The target is a DUF3006 domain-containing protein from Streptomyces.

Target sequence: MSPTLHHEYDVRVLAVRPWGLDVVLPDGAAGQIVNAKDPHWPDGDQEASVATVIRAVVLDDERDPVRLSALADDRAIARSLREGAAG

Starting nanobody, numbered sequentially: EVQLVESGGGVVQPGGSLRLSCAASGFTFSDYNMYWYRQAAGIERELIASIESGGTTVYVDSVKGRFTISRDNSENTMYLQMNSLRAEDTGLYYCAAEPVNPLIRGFEYWGQGTLVTVSS

Folding the sequences together gives this model.
Amino acid sequence: MSPTLHHEYDVRVLAVRPWGLDVVLPDGAAGQIVNAKDPHWPDGDQEASVATVIRAVVLDDERDPVRLSALADDRAIARSLREGAAG
Amino acid sequence: EVQLVESGGGVVQPGGSLRLSCAASGFTFSDYNMYWYRQAAGIERELIASIESGGTTVYVDSVKGRFTISRDNSENTMYLQMNSLRAEDTGLYYCAAEPVNPLIRGFEYWGQGTLVTVSS
């Protein structure tokens, strides 16, 4: 699968790293959510998210692993622009 | 061309202070969120502080109350005031920039780092 820029996916959290989260997209593609894009950083329990599924939006599809955001505001902006830009 | 240049690192005694600077060029500074990372030997970089374009700051627990991130949009510069320094603060400190608008292709920019050594 090719993750699509600004589209949302259910991603599984594989590990917490000092910079953020390793995740996997539904088709097995690797992804990353840096801590600035994780609503649980720095005060939440990021380790509790390991092995769970979270909703995230692709911010950069030209990287491998792809970069995503789990912030509700980022997801809302991307959804609005997809709906407006698409017509 | 985008450049981020860190400065202000050095050798300091425990309990001492340093002020790091990150001078930015090549982009509209006020359109970017700014970050400080640090990297100790043998460890991946850790995000320790962030400052949004609008001035909102976030810190990890290990630096809260000791470090202050700030920005001066008229000088295109971000700062990290580090007080009450400890040996575990030793590391290479990087600044990073990311667009406020997540729909700009999400490119992040990095500096080359400035070394902070805390030793007695």

All structures and binding outcomes here are computed predictions, not measurements.

## Trial 1: Methionine at 35, threonine at 103

The p.Tyr35Met and p.Leu103Thr variant is one to drop, predicted to bind worse than the starting nanobody, our first template. In the template, Tyr35 in CDR1 rests against target Ala36, while Leu103 in CDR3 touches target His6, Ile77, Ala78 and Leu81. The variant cannot be placed reliably on the target, and neither mutation can be blamed alone.

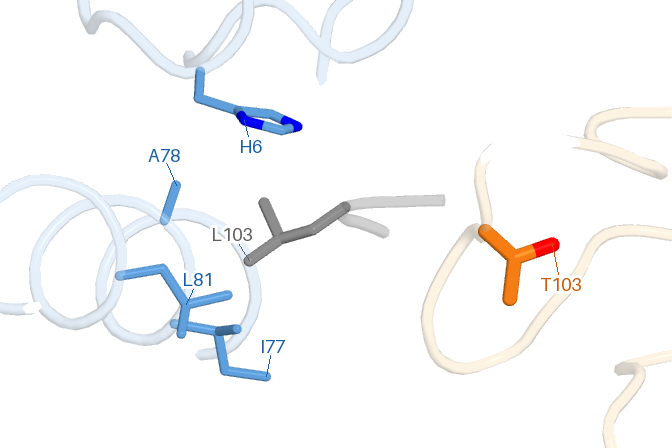
The p.Leu103Thr site overlaid on the template's pose, with the old side chain gray, the new one orange, and target His6, Ile77, Ala78 and Leu81 blue. Dashes in these pictures mark polar contacts in a single prediction; the description keeps to bonds found in a majority of the models.

## Trial 2: Lysine at 103

Applied to the template, p.Leu103Lys yields a looser predicted binder. Leucine's neighbors on the target are mostly nonpolar, so they probably offer little compensation for partly burying a charge. No dependable pose emerges to show where the lysine goes, and the template stays.

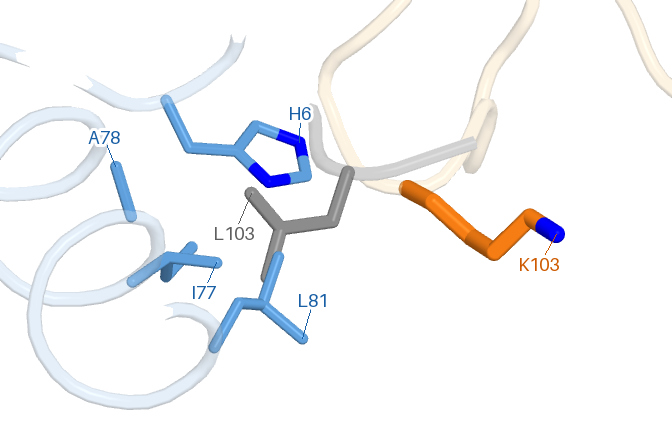
The p.Leu103Lys site with target His6, Ile77, Ala78 and Leu81.

## Trial 3: Valine at 103

If p.Leu103Val is introduced, binding is expected to stay about the same, so the template is unchanged. The shorter valine reaches only target Leu81, giving up His6, Ile77 and Ala78. Leucine's extra contacts apparently bring little net benefit.

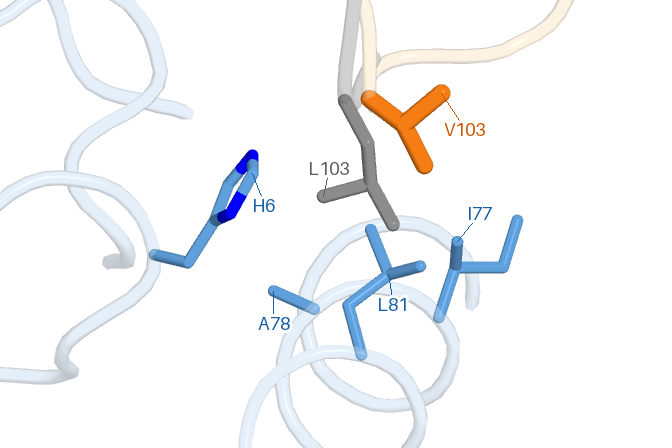
The p.Leu103Val site with target His6, Ile77, Ala78 and Leu81.

## Trial 4: Alanine at 103

In the modelled complex, the p.Leu103Ala variant binds more favorably than the template and replaces it. Like valine, alanine keeps only the contact with target Leu81, so the contacts alone don't explain the gain. A single methyl group may let CDR3 settle against the target helix with less crowding.

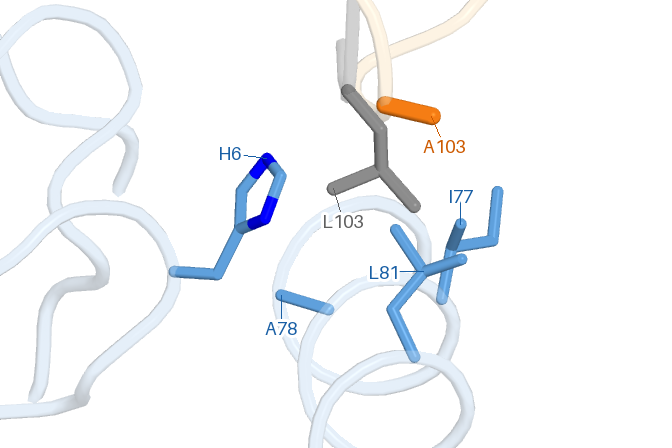
The p.Leu103Ala site with target His6, Ile77, Ala78 and Leu81.

## Trial 5: Asparagine at 105

Under p.Arg105Asn, predicted affinity goes down sharply, and the template keeps its arginine. This CDR3 residue forms salt bridges with target Asp61 and Glu62 and lies against target Leu5 and Glu62. The variant has no trustworthy pose, but a short, neutral asparagine probably lacks both the reach and the charge for this acidic loop.

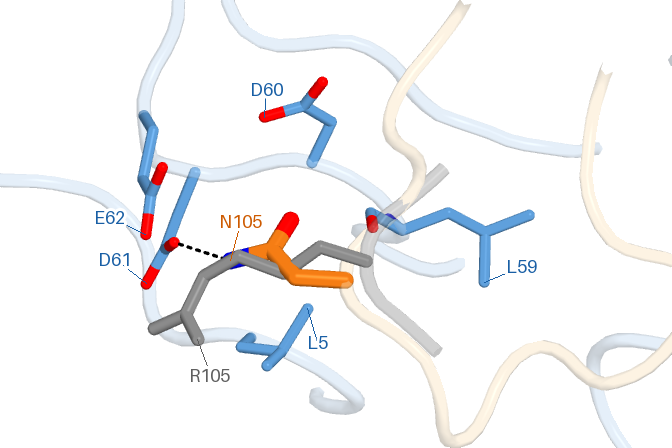
The p.Arg105Asn site with target Leu5, Leu59, Asp60, Asp61 and Glu62.

## Trial 6: Tyrosine at 102, asparagine at 105

The p.Pro102Tyr and p.Arg105Asn variant is a drop, predicted to bind far worse than the template. Pro102 in CDR3 normally nestles against target Asp74 and Ile77, with a backbone hydrogen bond to target His6. The variant's placement is uncertain. Since p.Arg105Asn already causes a large loss alone, this pair says little about the tyrosine.

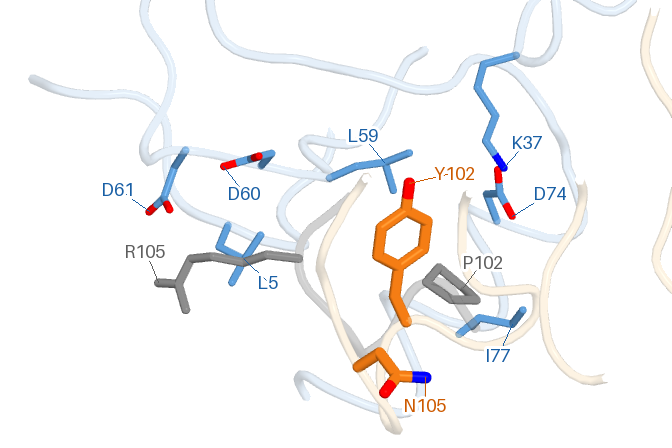
The p.Pro102Tyr and p.Arg105Asn sites with target Leu5, Lys37, Leu59, Asp60, Asp61, Asp74 and Ile77.

## Trial 7: Lysine at 58, tyrosine at 107

Applied together, p.Val58Lys and p.Phe107Tyr yield a much tighter predicted binder, which becomes the template. Lys58 in CDR2 lies against target Trp41 and Pro42, as valine did. In CDR3, Phe107 grazed target Asp60, Glu62 and Arg63, and Tyr107 grazes just Asp60 and Arg63. Elsewhere, binder Ser50 gains contact with target Trp41, and binder Arg105 with target Asp60.

Lysine's long chain and positive tip can suit a tryptophan ring, and tyrosine's hydroxyl may suit a charged neighborhood. Either mutation, or both, could be responsible.

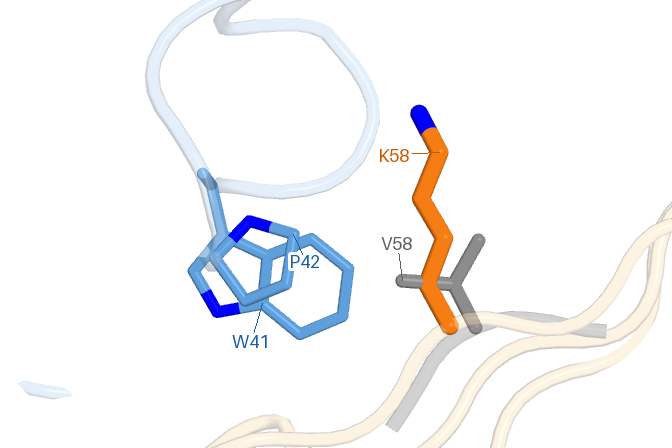
The p.Val58Lys site with target Trp41 and Pro42.

## Trial 8: Glutamate at 103

If p.Ala103Glu is introduced, binding is predicted to weaken. Glutamate still touches target Leu81, but it brings a larger, charged side chain to a nonpolar partner, which is probably a poor trade. Alanine stays.

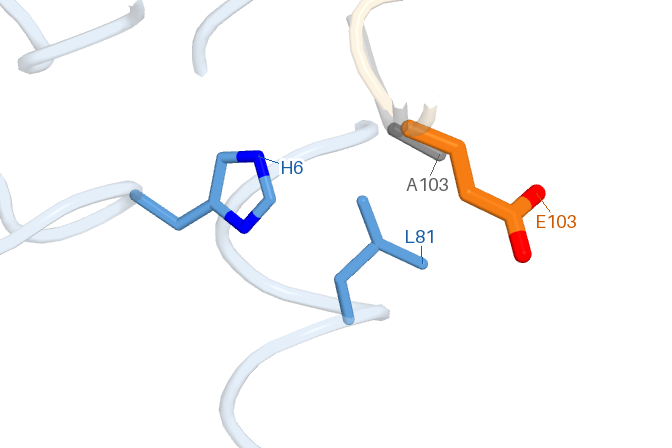
The p.Ala103Glu site with target His6 and Leu81.

## Trial 9: Tyrosine at 105

In the computed complex, the p.Arg105Tyr variant binds far less favorably than the template and is set aside. Tyrosine touches target Leu5 and Glu62 and hydrogen bonds to target Asp61, but both salt bridges disappear. So does a backbone hydrogen bond between binder Gly106 and target Leu59. A neutral hydroxyl seems a poor substitute for arginine's charge.

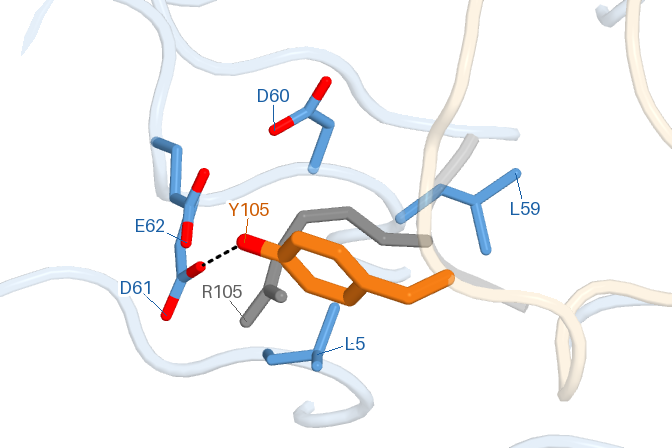
The p.Arg105Tyr site with target Leu5, Leu59, Asp60, Asp61 and Glu62.

## Trial 10: Alanine at 100

Under p.Val100Ala, predicted affinity goes up, and the variant becomes the template. Neither residue at this CDR3 position makes lasting contact with the target. However, binder Glu98 gains salt bridges with target Lys37 and Arg67, and the backbone of binder Gly106 gains a hydrogen bond to Arg67, while binder Pro102 loses touch with target Leu59. The benefit looks indirect, with the smaller side chain perhaps letting the loop rearrange.

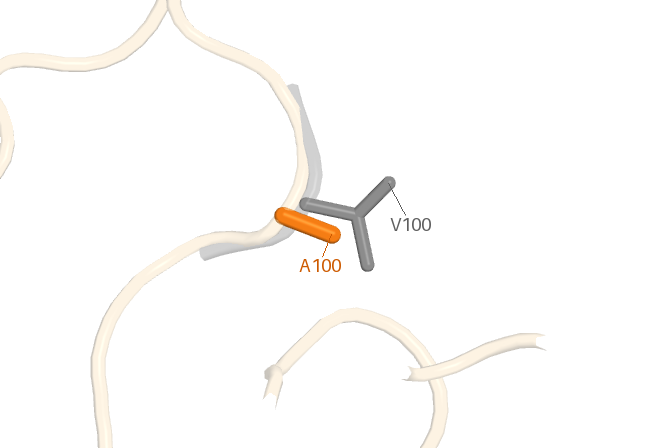
The p.Val100Ala site, with no target residue near enough to draw.

## Trial 11: Tyrosine at 102

The p.Pro102Tyr variant is one to discard, with far worse predicted binding. Tyrosine meets target Lys37 and Leu59 in place of proline's partners His6, Asp74 and Ile77. Binder Glu98 also loses its salt bridge to target Arg67, Arg105 its contact with target Asp60, and Gly106 its backbone bond to target Leu59. Proline's compact, rigid ring probably helps shape the whole loop.

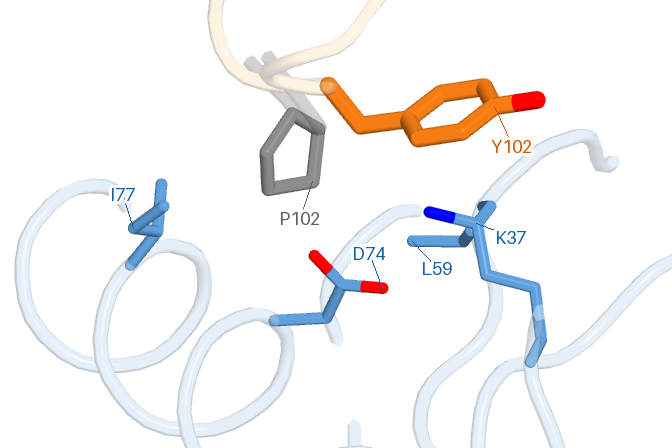
The p.Pro102Tyr site with target Lys37, Leu59, Asp74 and Ile77.

## Trial 12: Leucine at 105

Applied to the template, p.Arg105Leu yields a much looser predicted binder and is not kept. Leucine touches only target Leu5, abandoning Asp60, Asp61 and Glu62. Binder Tyr37, Glu98 and Gly106 also lose their respective links to target Trp19, Arg67 and Leu59. Polar, aromatic and aliphatic replacements have now all fared badly, which points to the positive charge that each lacks.

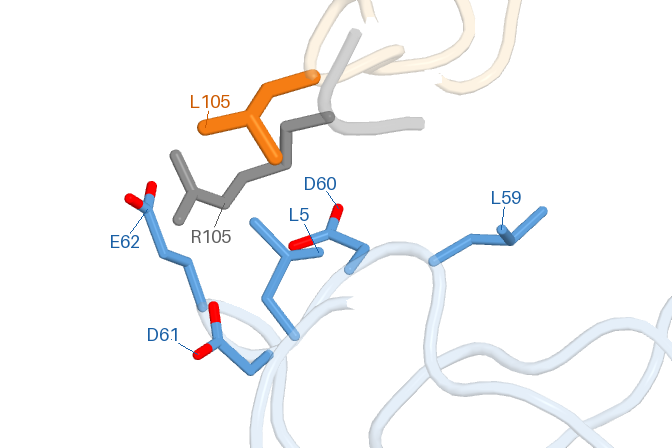
The p.Arg105Leu site with target Leu5, Leu59, Asp60, Asp61 and Glu62.

## Trial 13: Tyrosine at 103

If p.Ala103Tyr is introduced, binding is expected to weaken greatly, so alanine remains. Tyrosine keeps the contact with target Leu81, yet binder Tyr37 parts from target Trp19, Arg105 from target Asp60, and Glu98 loses its salt bridge to target Arg67. Such scattered losses suggest that the bulky ring nudges the nanobody out of position.

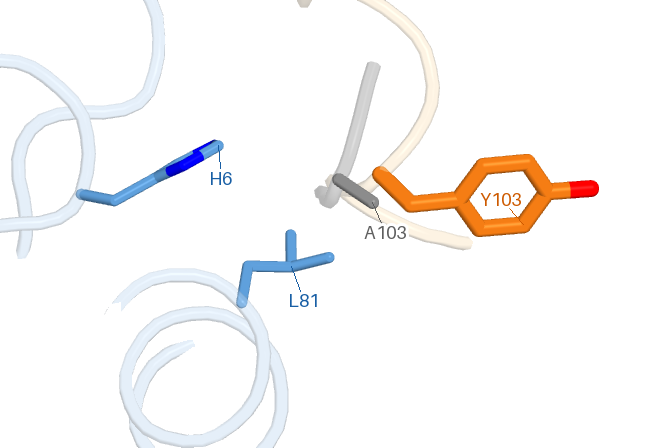
The p.Ala103Tyr site with target His6 and Leu81.

## Trial 14: Proline at 35

In the modelled complex, the p.Tyr35Pro variant binds less favorably, and the template stands. Proline gives up tyrosine's contact with target Ala36, and CDR3 trades partners. Its Ala100 backbone bonds to target Lys37, Asn101 meets target Ile77 and Pro102 meets target Leu59, but both Glu98 salt bridges and Pro102's bond to target His6 vanish. Proline restricts the backbone and cannot donate a hydrogen bond, so it may disturb the structure supporting CDR3.

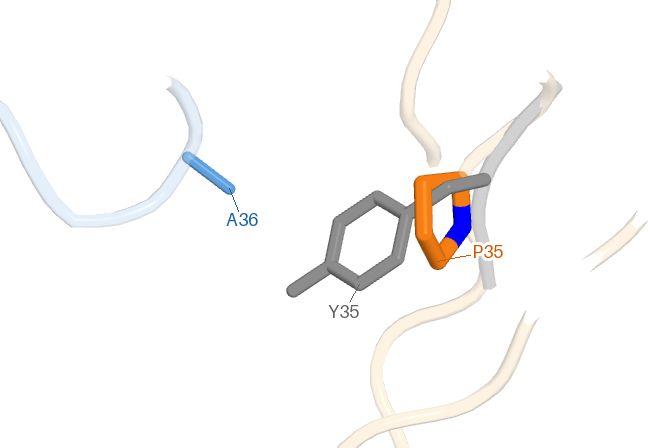
The p.Tyr35Pro site with target Ala36.

## Trial 15: Alanine at 59

Under p.Tyr59Ala, predicted affinity holds steady, and the template is retained. This CDR2 position only brushes target Pro42 with either residue, so the aromatic ring seems to add little to the interface.

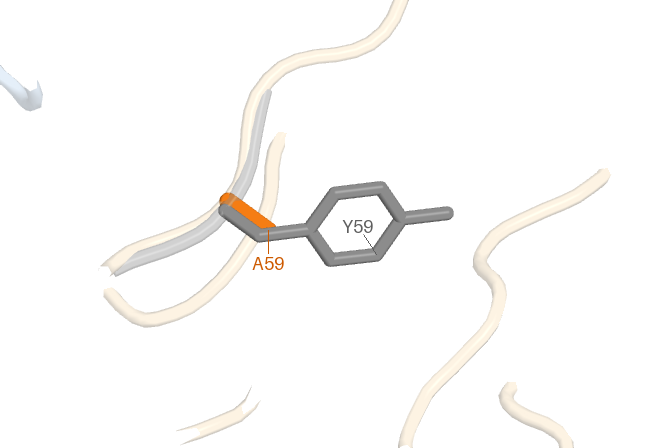
The p.Tyr59Ala site, with no target residue near enough to draw.

## Trial 16: Phenylalanine at 102, leucine at 103

The p.Pro102Phe and p.Ala103Leu variant is a drop, computed to bind far worse. Phenylalanine touches target His6, Leu59, Asp74 and Ala78, and leucine reaches target Ile77 as well as Leu81. But the backbone bond to His6 goes, binder Tyr37 leaves target Trp19, and binder Glu98 and Gly106 lose their bonds to target Arg67. Added bulk seems to buy local contact at the expense of the wider fit, though each mutation's share is unclear.

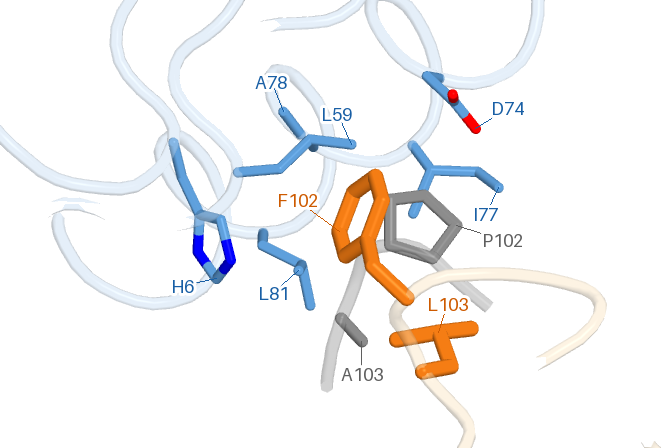
The p.Pro102Phe and p.Ala103Leu sites with target His6, Leu59, Asp74, Ile77, Ala78 and Leu81.

## Trial 17: Phenylalanine at 59

Applied to the template, p.Tyr59Phe yields a binder predicted to be about equivalent, and it is not carried forward. Phenylalanine skims target Pro42 just as tyrosine does. Binder Pro102 gains contact with target Leu59 and binder Glu98 loses its salt bridge to target Lys37, with no clear net effect.

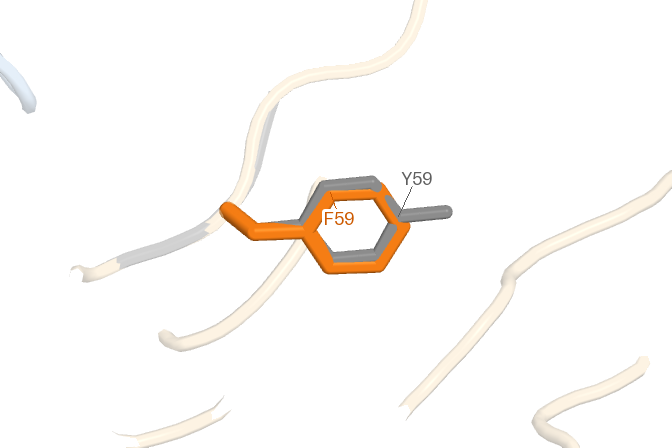
The p.Tyr59Phe site, with no target residue near enough to draw.

## What this target wants

The best design in the series is the template from trial 10, carrying p.Val58Lys, p.Val100Ala, p.Leu103Ala and p.Phe107Tyr. It is predicted to bind far better than the starting nanobody, with a confidently modelled interface.

Final sequence: EVQLVESGGGVVQPGGSLRLSCAASGFTFSDYNMYWYRQAAGIERELIASIESGGTTKYVDSVKGRFTISRDNSENTMYLQMNSLRAEDTGLYYCAAEPANPAIRGYEYWGQGTLVTVSS

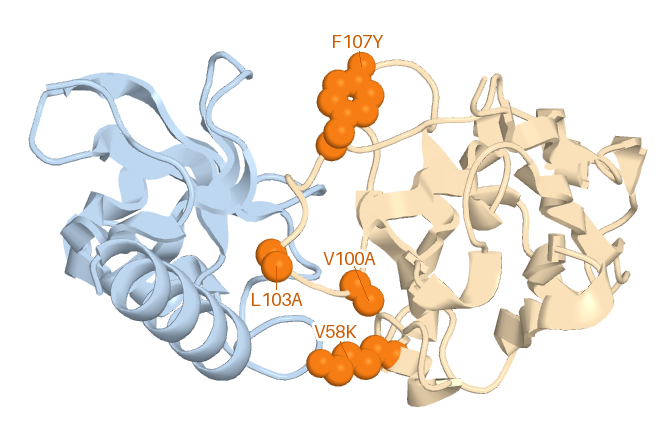
The final complex, with the target pale blue, the binder pale orange, and side chains that differ from the start as orange spheres.

The predictions favor a CDR3 that matches the target's charges and stays compact. Binder position 105 wants arginine, facing target Asp60, Asp61 and Glu62. Proline suits position 102, against target Asp74 and Ile77, and small, nonpolar alanine suits 103, beside target Leu81. Alanine is also preferred to valine at 100, probably for the loop's shape. Binder Glu98 and Glu108, never varied here, pair with target Arg67, and Glu98 with Lys37 too.

Outside CDR3, the modelled interface rests largely on two target tryptophans. Binder Tyr37, Glu44 and Arg45 engage Trp19, while binder Leu47, Ser50, Lys58 and Val60 gather around Trp41. Of these, only position 58 is varied, and its lysine is favored in combination with Tyr107. Binder Tyr35 is worth keeping against target Ala36, whereas binder position 59 tolerates both alanine and phenylalanine.

The predictions disfavor a neutral residue at 105, an aromatic ring at 102, charge or a bulky ring at 103, and proline at 35. Near the target helix, they favor a small side chain that preserves the rest of the interface over a large one that touches more.